Substitutions in a minibinder against a DUF6673 family protein

The target is a DUF6673 family protein from Bacillota, or possibly one domain of it.

Target sequence: MILKLNDTEIELDFDICEPDTLEKYEKSLDKVIEKTTFNEKDKLSTSEKVRIQCLAVFEFFDSVFGEGSKEDIFGEKVNLRDCLIAFNQVIEEAARQNKEIEELTNKYTPNRAQRRHKKNVGV

Starting minibinder sequence: MLKRFLKAGLQFLDSYPEYIEKKNKSLAEKLKNFIEEAEEILKKSGDEEEFREYIEEYFELIKEIEKEQ

Computed backbone of the complex, before any changes:
């Protein structure tokens, strides 16, 4: 996949048809959820929450794409907007790849998805 | 996978409305409303099509954040 951040394009190896890649992705996604689940007793400022959220994304990228990926993508910057944009490109690509797998699987049962359009096809 | 993605996206987005409120109140309100609606869908036993619809809206909102330069 091609990650686009600001004026940079970075090529990343990401194929969820590969079991090891899918496992890393799912485990790393769970860690983002865990690390960014705040509770009221923590009494964190907005700045502290933003830092924790960015660090969680940094760990996500290093876990999925290998150590050093965070430096290659973000450098030394801790920026919520950049982290949101980069994180969501990976998730959007995963959703796109999953949709492709579903379409290949659904070749045997297109009637579920196309029942409403059956008369439009004319057969 | 779609429920897990939506949950991760919402957890990560949670701080952004407060972060941008002074710069763009309209976008901040949009994001707050979306987060509330999406959290309710996560609590229900929503189906994959509902999660996909919210994920698509989530991506559109991220594009709006991207334009907030």
């Amino acid at each position: 996949m091609i990650l686009k951040l600001n004026d940079t394009e970075i090529e990343l190896d990401f194929d969820i048809c590969e079991p090891d890649t899918l496992e890393k992705y799912e485990k790393s996604l769970d860690k983002v959820i865990e690390k960014t689940t705040f509770n009221e007793k923590d009494k964190l400022s907005t700045s502290e929450k933003v830092r924790i959220q960015c660090l969680a994304v940094f760990e996500f990228f290093d876990s999925v794409f290998g150590e050093g990926s965070k430096e290659d993508i973000f450098g030394e910057k801790v920026n919520l907007r950049d982290c949101l944009i980069a994180f969501n490109q990976v998730i959007e690509e995963a959703a796109r790849q999953n949709k492709e797998i579903e379409e290949l699987t659904n070749k045997y049962t297109p009637n579920r998805a196309q029942r409403r359009h059956k008369k439009n096809v004319g057969v | 996978m779609l429920k897990r993605f939506l949950k991760a996206g919402l957890q990560f987005l949670d701080s952004y409305p407060e972060y941008i409120e002074k710069k763009n109140k309209s976008l901040a309100e949009k994001l707050k409303n979306f987060i509330e609606e999406a959290e309710e869908i996560l609590k229900k036993s929503g189906d994959e099509e509902e999660f996909r619809e919210y994920i698509e809206e989530y991506f559109e909102l991220i594009k709006e954040i991207e334009k907030e330069q």

Every structure described here, and every gain, loss or tie in binding, is computed rather than measured.

The first design makes the substitution F5E in the binder's first helix, where Phe5 rests against the target's Ile91. In predicted binding, the F5E variant outperforms the starting sequence. Glu5 keeps the Ile91 contact, reaches the target's Leu29 and Tyr25, and hydrogen bonds to that tyrosine. Its carbon stem probably suits the nonpolar surface while its carboxylate supplies a bond that phenylalanine cannot. This design becomes the parent, the best sequence so far and the base for further substitutions.

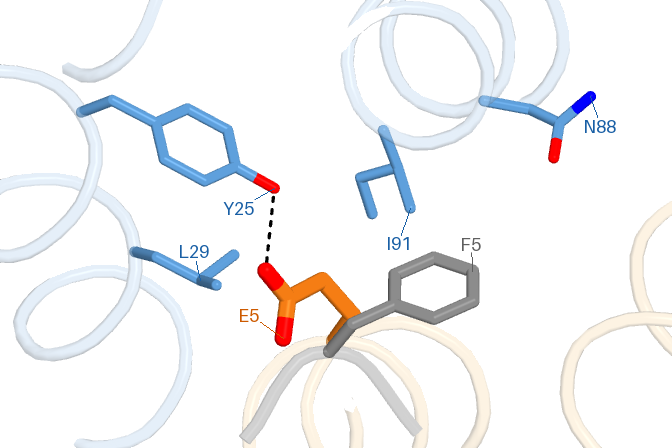
F5E beside the target's Tyr25, Leu29 and Ile91, with the old side chain in gray, the new one in orange and target residues in blue. The close-ups each come from a single predicted structure, whose polar contacts are dashed; the discussion ignores those that don't recur across predictions.

Next is A8I+F12S+E56Q. The binder's Ala8 touches target residues Leu29, Ile33 and Phe87, and its Phe12 touches Gln53, Val57, Leu80, Cys83 and Leu84, while its Glu56 has no lasting partner. The model suggests that this combination leaves affinity lower than before. Ser12 meets the target's Phe87 and makes a backbone hydrogen bond with Gln53, but the ring's broad packing is gone. That loss is a plausible cause, though the substitutions are not separated here.

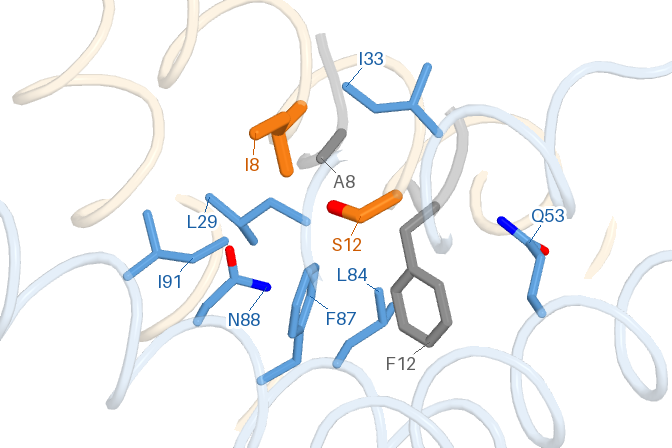
F12S and A8I among target residues including Leu29, Ile33, Gln53 and Phe87.

A8I now comes alone, replacing the methyl group that faces the target's Leu29, Ile33 and Phe87. For A8I, the model expects binding to fall. Ile8 keeps the latter two contacts and trades Leu29 for the target's Val32, while the binder's Ser15 loses its hydrogen bond to target Gln53. A branched side chain may keep the helix from settling properly.

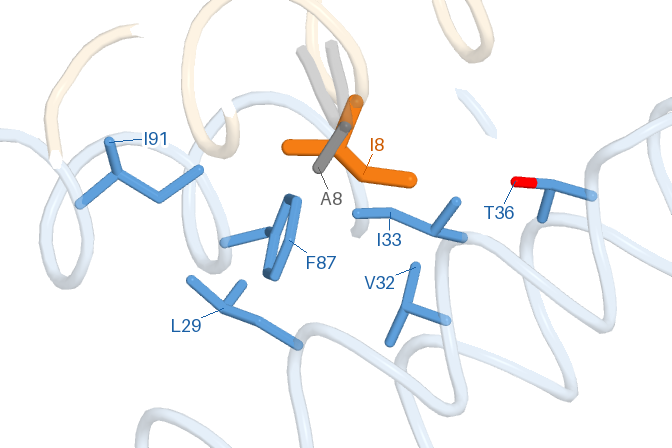
A8I with the target's Leu29, Val32, Ile33 and Phe87.

R4M replaces the binder's Arg4, which forms a salt bridge with the target's Asp30. The variant's predicted binding parallels the parent's, so the parent stays. Met4 lies against target Leu29 and Asp30, and the binder's Met1 picks up target Tyr25. Either packing makes up for the charge pair, or the pair contributes little.

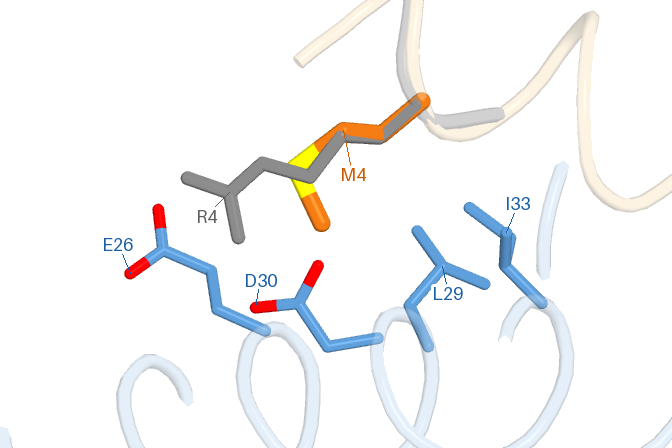
R4M near the target's Glu26, Leu29, Asp30 and Ile33.

A8G removes the binder's methyl group from its place against target Leu29, Ile33 and Phe87. The model suggests that affinity ends up lower. Gly8 only grazes those residues, and the binder's Gln11 loses a hydrogen bond to target Thr36. Glycine probably leaves a gap, and it also tends to make a helix less stable.

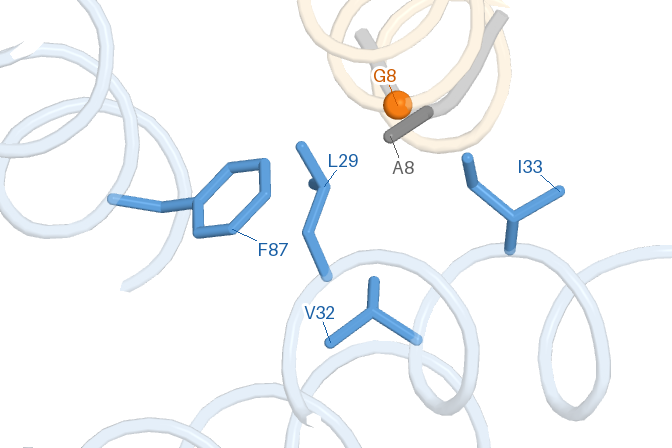
A8G facing the target's Leu29, Val32, Ile33 and Phe87.

Y16D+E18N+E56T changes the binder's Tyr16, which lies against target Leu80, Arg81 and Leu84, its Glu18, which hydrogen bonds to target Thr46, and its unengaged Glu56. The model expects binding to fall. None of the new residues holds a contact, and the binder shifts on the target. Putting a short, charged aspartate by the leucines is a likely cost, but the lost hydrogen bond could matter too.

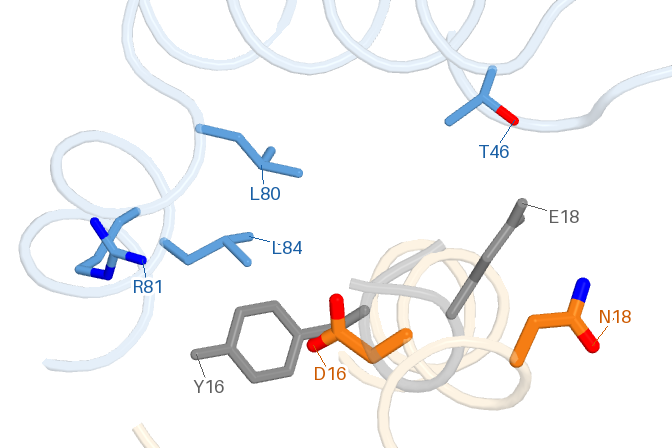
Y16D and E18N with the target's Thr46, Leu80, Arg81 and Leu84.

In K7F+E68P, the outgoing Lys7 leans on the target's Ile33, and Glu68, in the binder's tail, shares a backbone hydrogen bond with target Arg81. This variant is predicted to underperform the parent. Phe7 finds no partner beyond Ile33, Pro68 lets go of Arg81, and the binder's Gln11 loses hydrogen bonds to target Thr36 and the Ile33 backbone. These polar losses may explain the drop, and either substitution could be responsible.

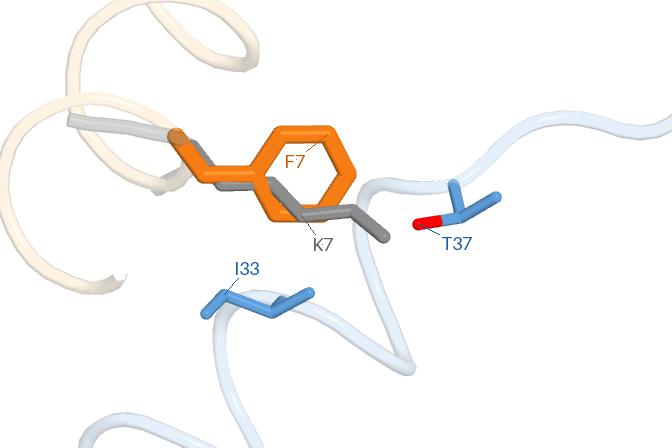
K7F beside the target's Ile33 and Thr37.

R4N puts a short, neutral side chain where the binder's Arg4 pairs with target Asp30. The model suggests that R4N leaves affinity where it was, and it is not adopted. Asn4 touches the target's Ile33 instead. Since methionine and asparagine are both tolerated, the salt bridge looks dispensable.

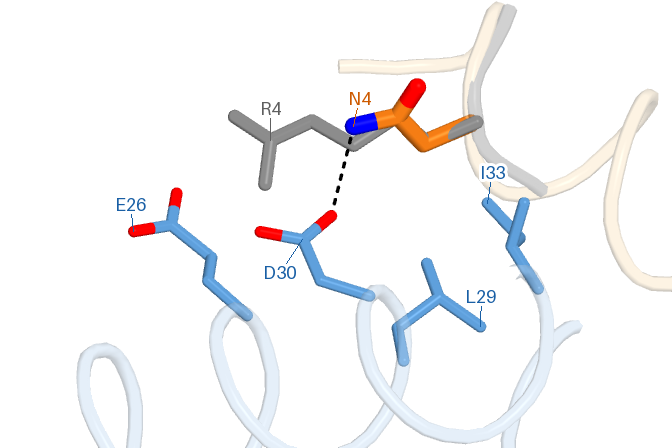
R4N with the target's Glu26, Leu29, Asp30 and Ile33.

Farther along the binder's first helix, Y19L replaces a tyrosine that contacts target Thr46, Val50 and Leu80. In modelled binding, Y19L outperforms the parent and is carried forward with F5E. Leu19 keeps only Thr46, while the binder's Ile62 gains a contact with target Ile85. The contacts do not readily explain the gain, though a smaller side chain that favors helices may sit more comfortably here.

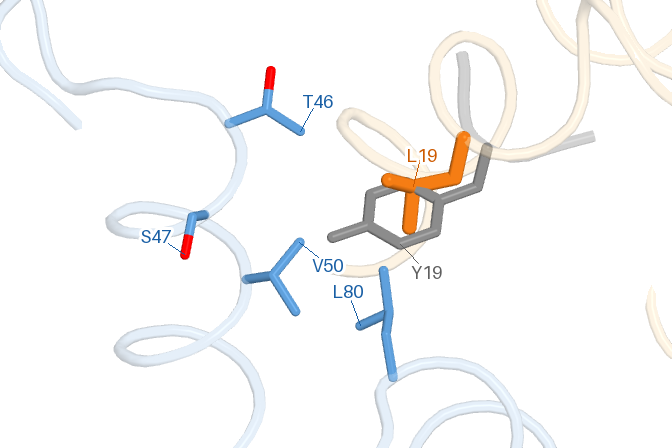
Y19L near the target's Thr46, Ser47, Val50 and Leu80.

In this new parent, the binder's Ala8 touches target Ile33 and Phe87, and A8L enlarges it. The model expects binding to fall sharply. Leu8 adds the target's Leu29 and Val32, but the binder's Glu5 parts from target Tyr25, and its Arg4 loses a salt bridge to target Glu26. The extra bulk seems to gain local contacts by prying neighboring ones apart.

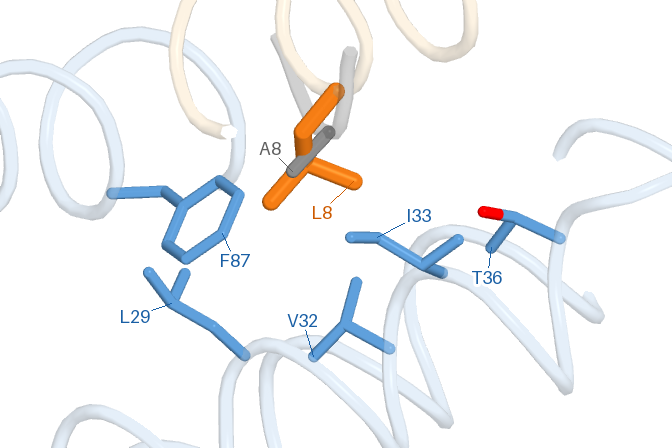
A8L among the target's Leu29, Val32, Ile33 and Phe87.

A8M+S15N changes the same alanine, next to target Ile33 and Phe87, along with the binder's Ser15, which hydrogen bonds to target Gln53. The variant is predicted to underperform the parent by a wide margin. Asn15 preserves that bond and adds target Lys49. Met8 spreads onto target Leu29, Val32 and Ile91, while the binder's Glu5 loses its packing against target Tyr25. Given the single substitutions at position 8, crowding there is the likelier cause.

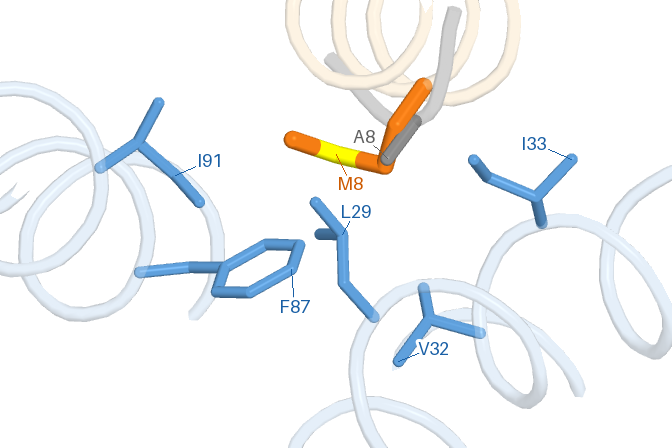
A8M with the target's Leu29, Val32, Ile33, Phe87 and Ile91.

R4G+Y16Q+Q69D alters the binder's Arg4, here touching target Glu26, Asp30 and Ile33, its Tyr16, on target Leu80, Arg81 and Leu84, and its terminal Gln69, also on Arg81. The model suggests that affinity is left far lower. Asp69 gains a salt bridge to Arg81, but Gly4 and Gln16 scarcely reach the target. Losing the tyrosine's packing and putting glycine in a helix could both contribute.

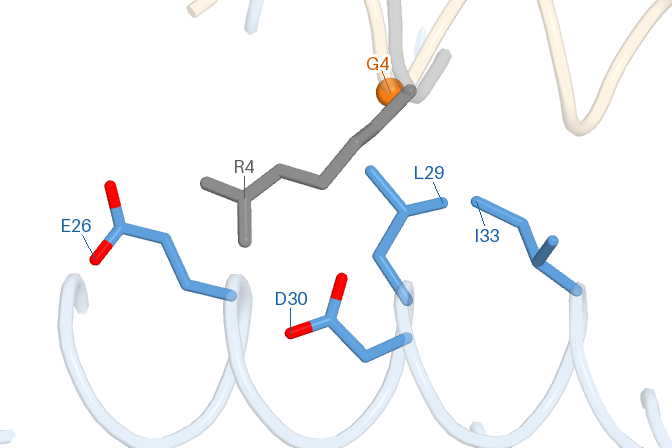
R4G opposite the target's Glu26, Leu29, Asp30 and Ile33.

R4K+E66Y replaces the arginine that bridges to target Glu26 and Asp30, plus Glu66 in the binder's third helix, which touches target Ile85 and shares a backbone hydrogen bond with Arg81. The model expects binding to fall. Lys4 keeps only the Asp30 bridge, and Tyr66 stays on Ile85 without the Arg81 bond. The binder's Ile62 also loses Ile85. Position 4 has tolerated larger changes, so suspicion falls on E66Y, although it is not tested alone.

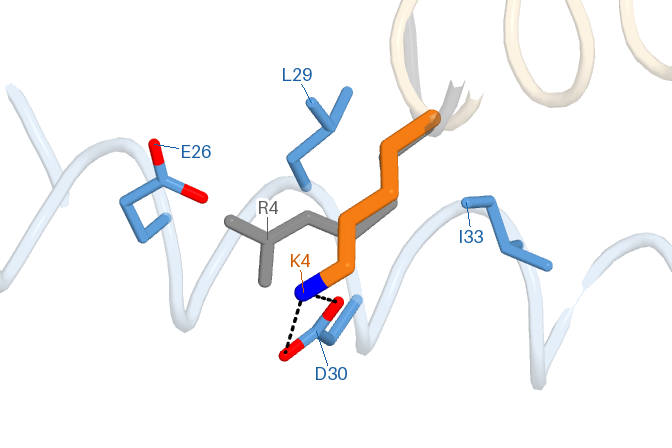
R4K beside the target's Glu26, Leu29, Asp30 and Ile33.

R52S shortens Arg52, a residue of the binder's third helix that forms a salt bridge with target Glu102. Predicted binding parallels that of the parent, which is retained. Ser52 makes no lasting contact with the target. The bridge apparently adds little, as is common for charge pairs that compete with water.

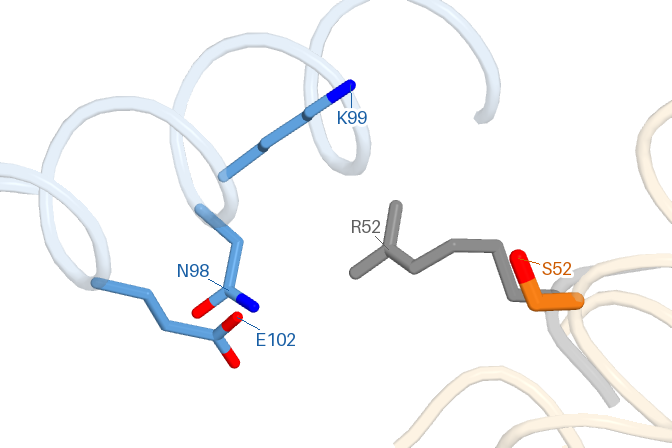
R52S near the target's Asn98, Lys99 and Glu102.

I55L+F59Y+I62V also lies in the third helix. The binder's Ile55 brushes target Ile91, its Phe59 covers target Asn88, Ile91, Glu92 and Ala95, and its Ile62 meets target Leu84, Ile85 and Asn88. The model suggests that the combination leaves affinity higher than before, and all three enter the parent. Leu55 still only brushes Ile91, Tyr59 gives up Asn88, and Val62 gives up Leu84. These contacts offer no clear explanation, and no single substitution can take the credit.

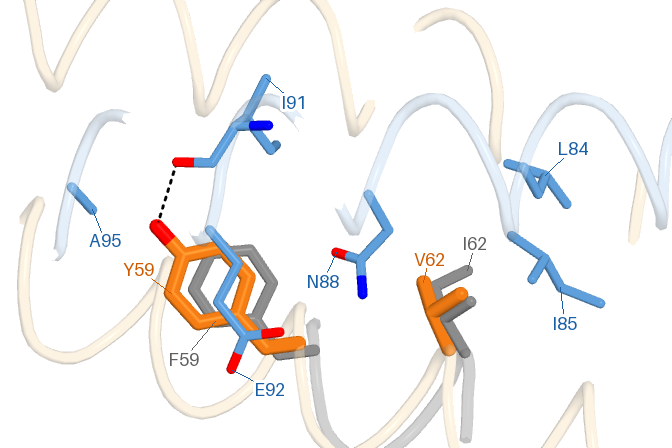
F59Y and I62V along the target's Leu84, Ile85, Asn88, Ile91, Glu92 and Ala95.

F12L+Y59M replaces two aromatic rings. The binder's Phe12 now contacts target Val32, Thr36, Gln53, Val57 and Phe87, and its Tyr59 contacts target Ile91, Glu92 and Ala95. The model expects binding to rise, making this design the parent. Leu12 retains all the old partners except Thr36. Met59 keeps the tyrosine's and adds packing and a backbone hydrogen bond with target Asn88. More adaptable hydrophobic side chains may fit better than rigid rings at one or both sites.

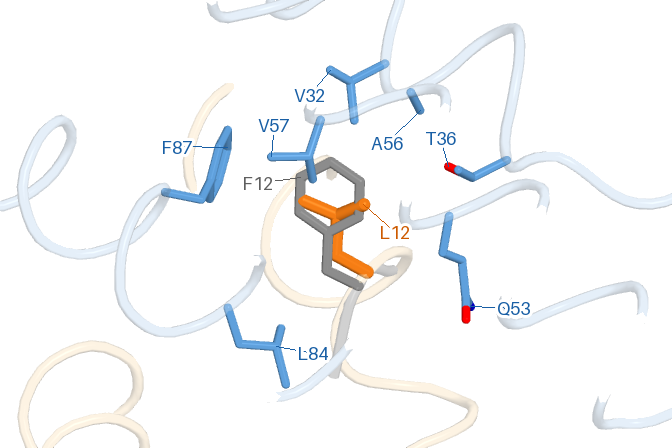
F12L among the target's Val32, Thr36, Gln53, Val57 and Phe87.

A8F+I65Y changes the binder's Ala8, now against target Val32 and Ile33, and its Ile65, which shares a backbone hydrogen bond with target Arg81. The variant is predicted to underperform the parent greatly. Phe8 reaches as far as target Ala56 and Val57, and the binder's Leu12 loses Val32. Tyr65 exchanges the Arg81 bond for contact with target Leu84. The ring at position 8 probably intrudes on its neighbor's space, though I65Y may share the blame.

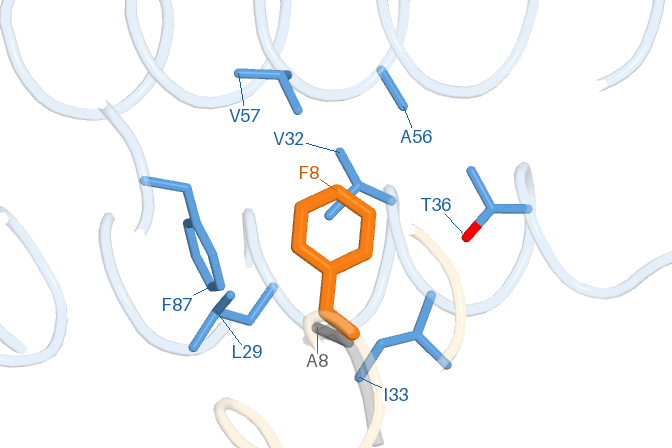
A8F with target residues including Val32, Ile33, Ala56, Val57 and Phe87.

L19V trims the binder's Leu19, which in this parent rests on target Val50. The model suggests that affinity stays about where it was, so leucine remains. Val19 only skims target Thr46 and Val50, while the binder's Val62 gains target Leu84. Close packing at position 19 appears unnecessary.

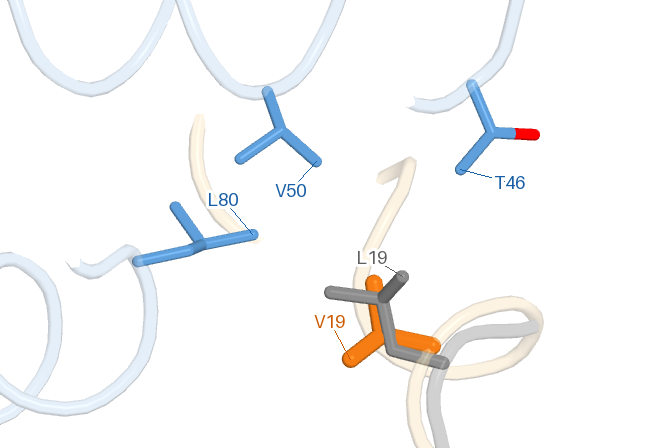
L19V beside the target's Thr46, Val50 and Leu80.

G9R adds a long, charged side chain to the first helix, where the binder's Gly9 makes only faint contact with target Phe87. For G9R, the model expects binding to fall steeply. Arg9 presses against target Phe87 and Ile91 and hydrogen bonds to Asn88, while the binder's Leu55 loses Ile91. There is probably too little room for arginine, and burying its charge beside nonpolar residues would add to the cost.

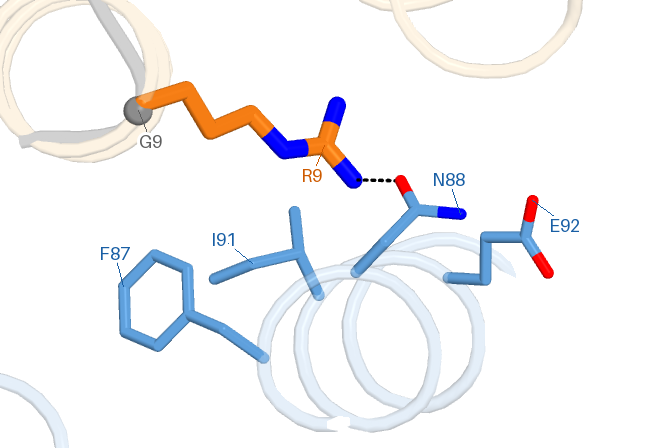
G9R with the target's Phe87, Asn88, Ile91 and Glu92.

The best design overall is the one produced by F12L+Y59M. Relative to the start it carries F5E+F12L+Y19L+I55L+F59M+I62V. It is predicted to bind far better than the starting sequence, and its interface is modelled with confidence.

Final sequence: MLKRELKAGLQLLDSYPELIEKKNKSLAEKLKNFIEEAEEILKKSGDEEEFREYLEEYMELVKEIEKEQ

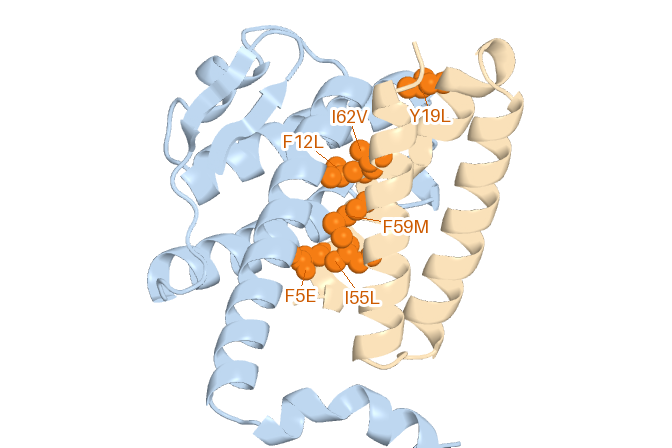
The whole final complex, with the target in pale blue, the binder in pale orange and side chains that differ from the start as orange spheres.

The predictions favor a binder whose first helix lies close against the target's nonpolar surface around Val32, Ile33, Val57 and Phe87. On the binder, that means alanine at position 8, glycine rather than arginine at 9, and a hydrophobic residue such as leucine at 12. Hydrogen bonds surround this core, from the binder's Glu5 to target Tyr25, its Gln11 to target Thr36 and Thr37, and its Ser15 to target Gln53. The binder's Tyr16 seems worth keeping against target Leu80 and Leu84, although it is only ever changed in combination. At position 19, leucine is favored over tyrosine, and valine does about as well.

On the binder's third helix, the predictions favor Leu55, Met59 and Val62 as a set, facing the target's Asn88 to Ala95 stretch, with backbone hydrogen bonds to target Arg81 preserved. Salt bridges from binder positions 4 and 52 look optional. The changes to avoid are enlarging or removing the methyl group at 8, placing a bulky charge at 9, and probably putting smaller polar residues at 12 or 16. Added contacts where the helices sit closest repeatedly come with weaker predicted binding, so side chains there should be sized to the space available.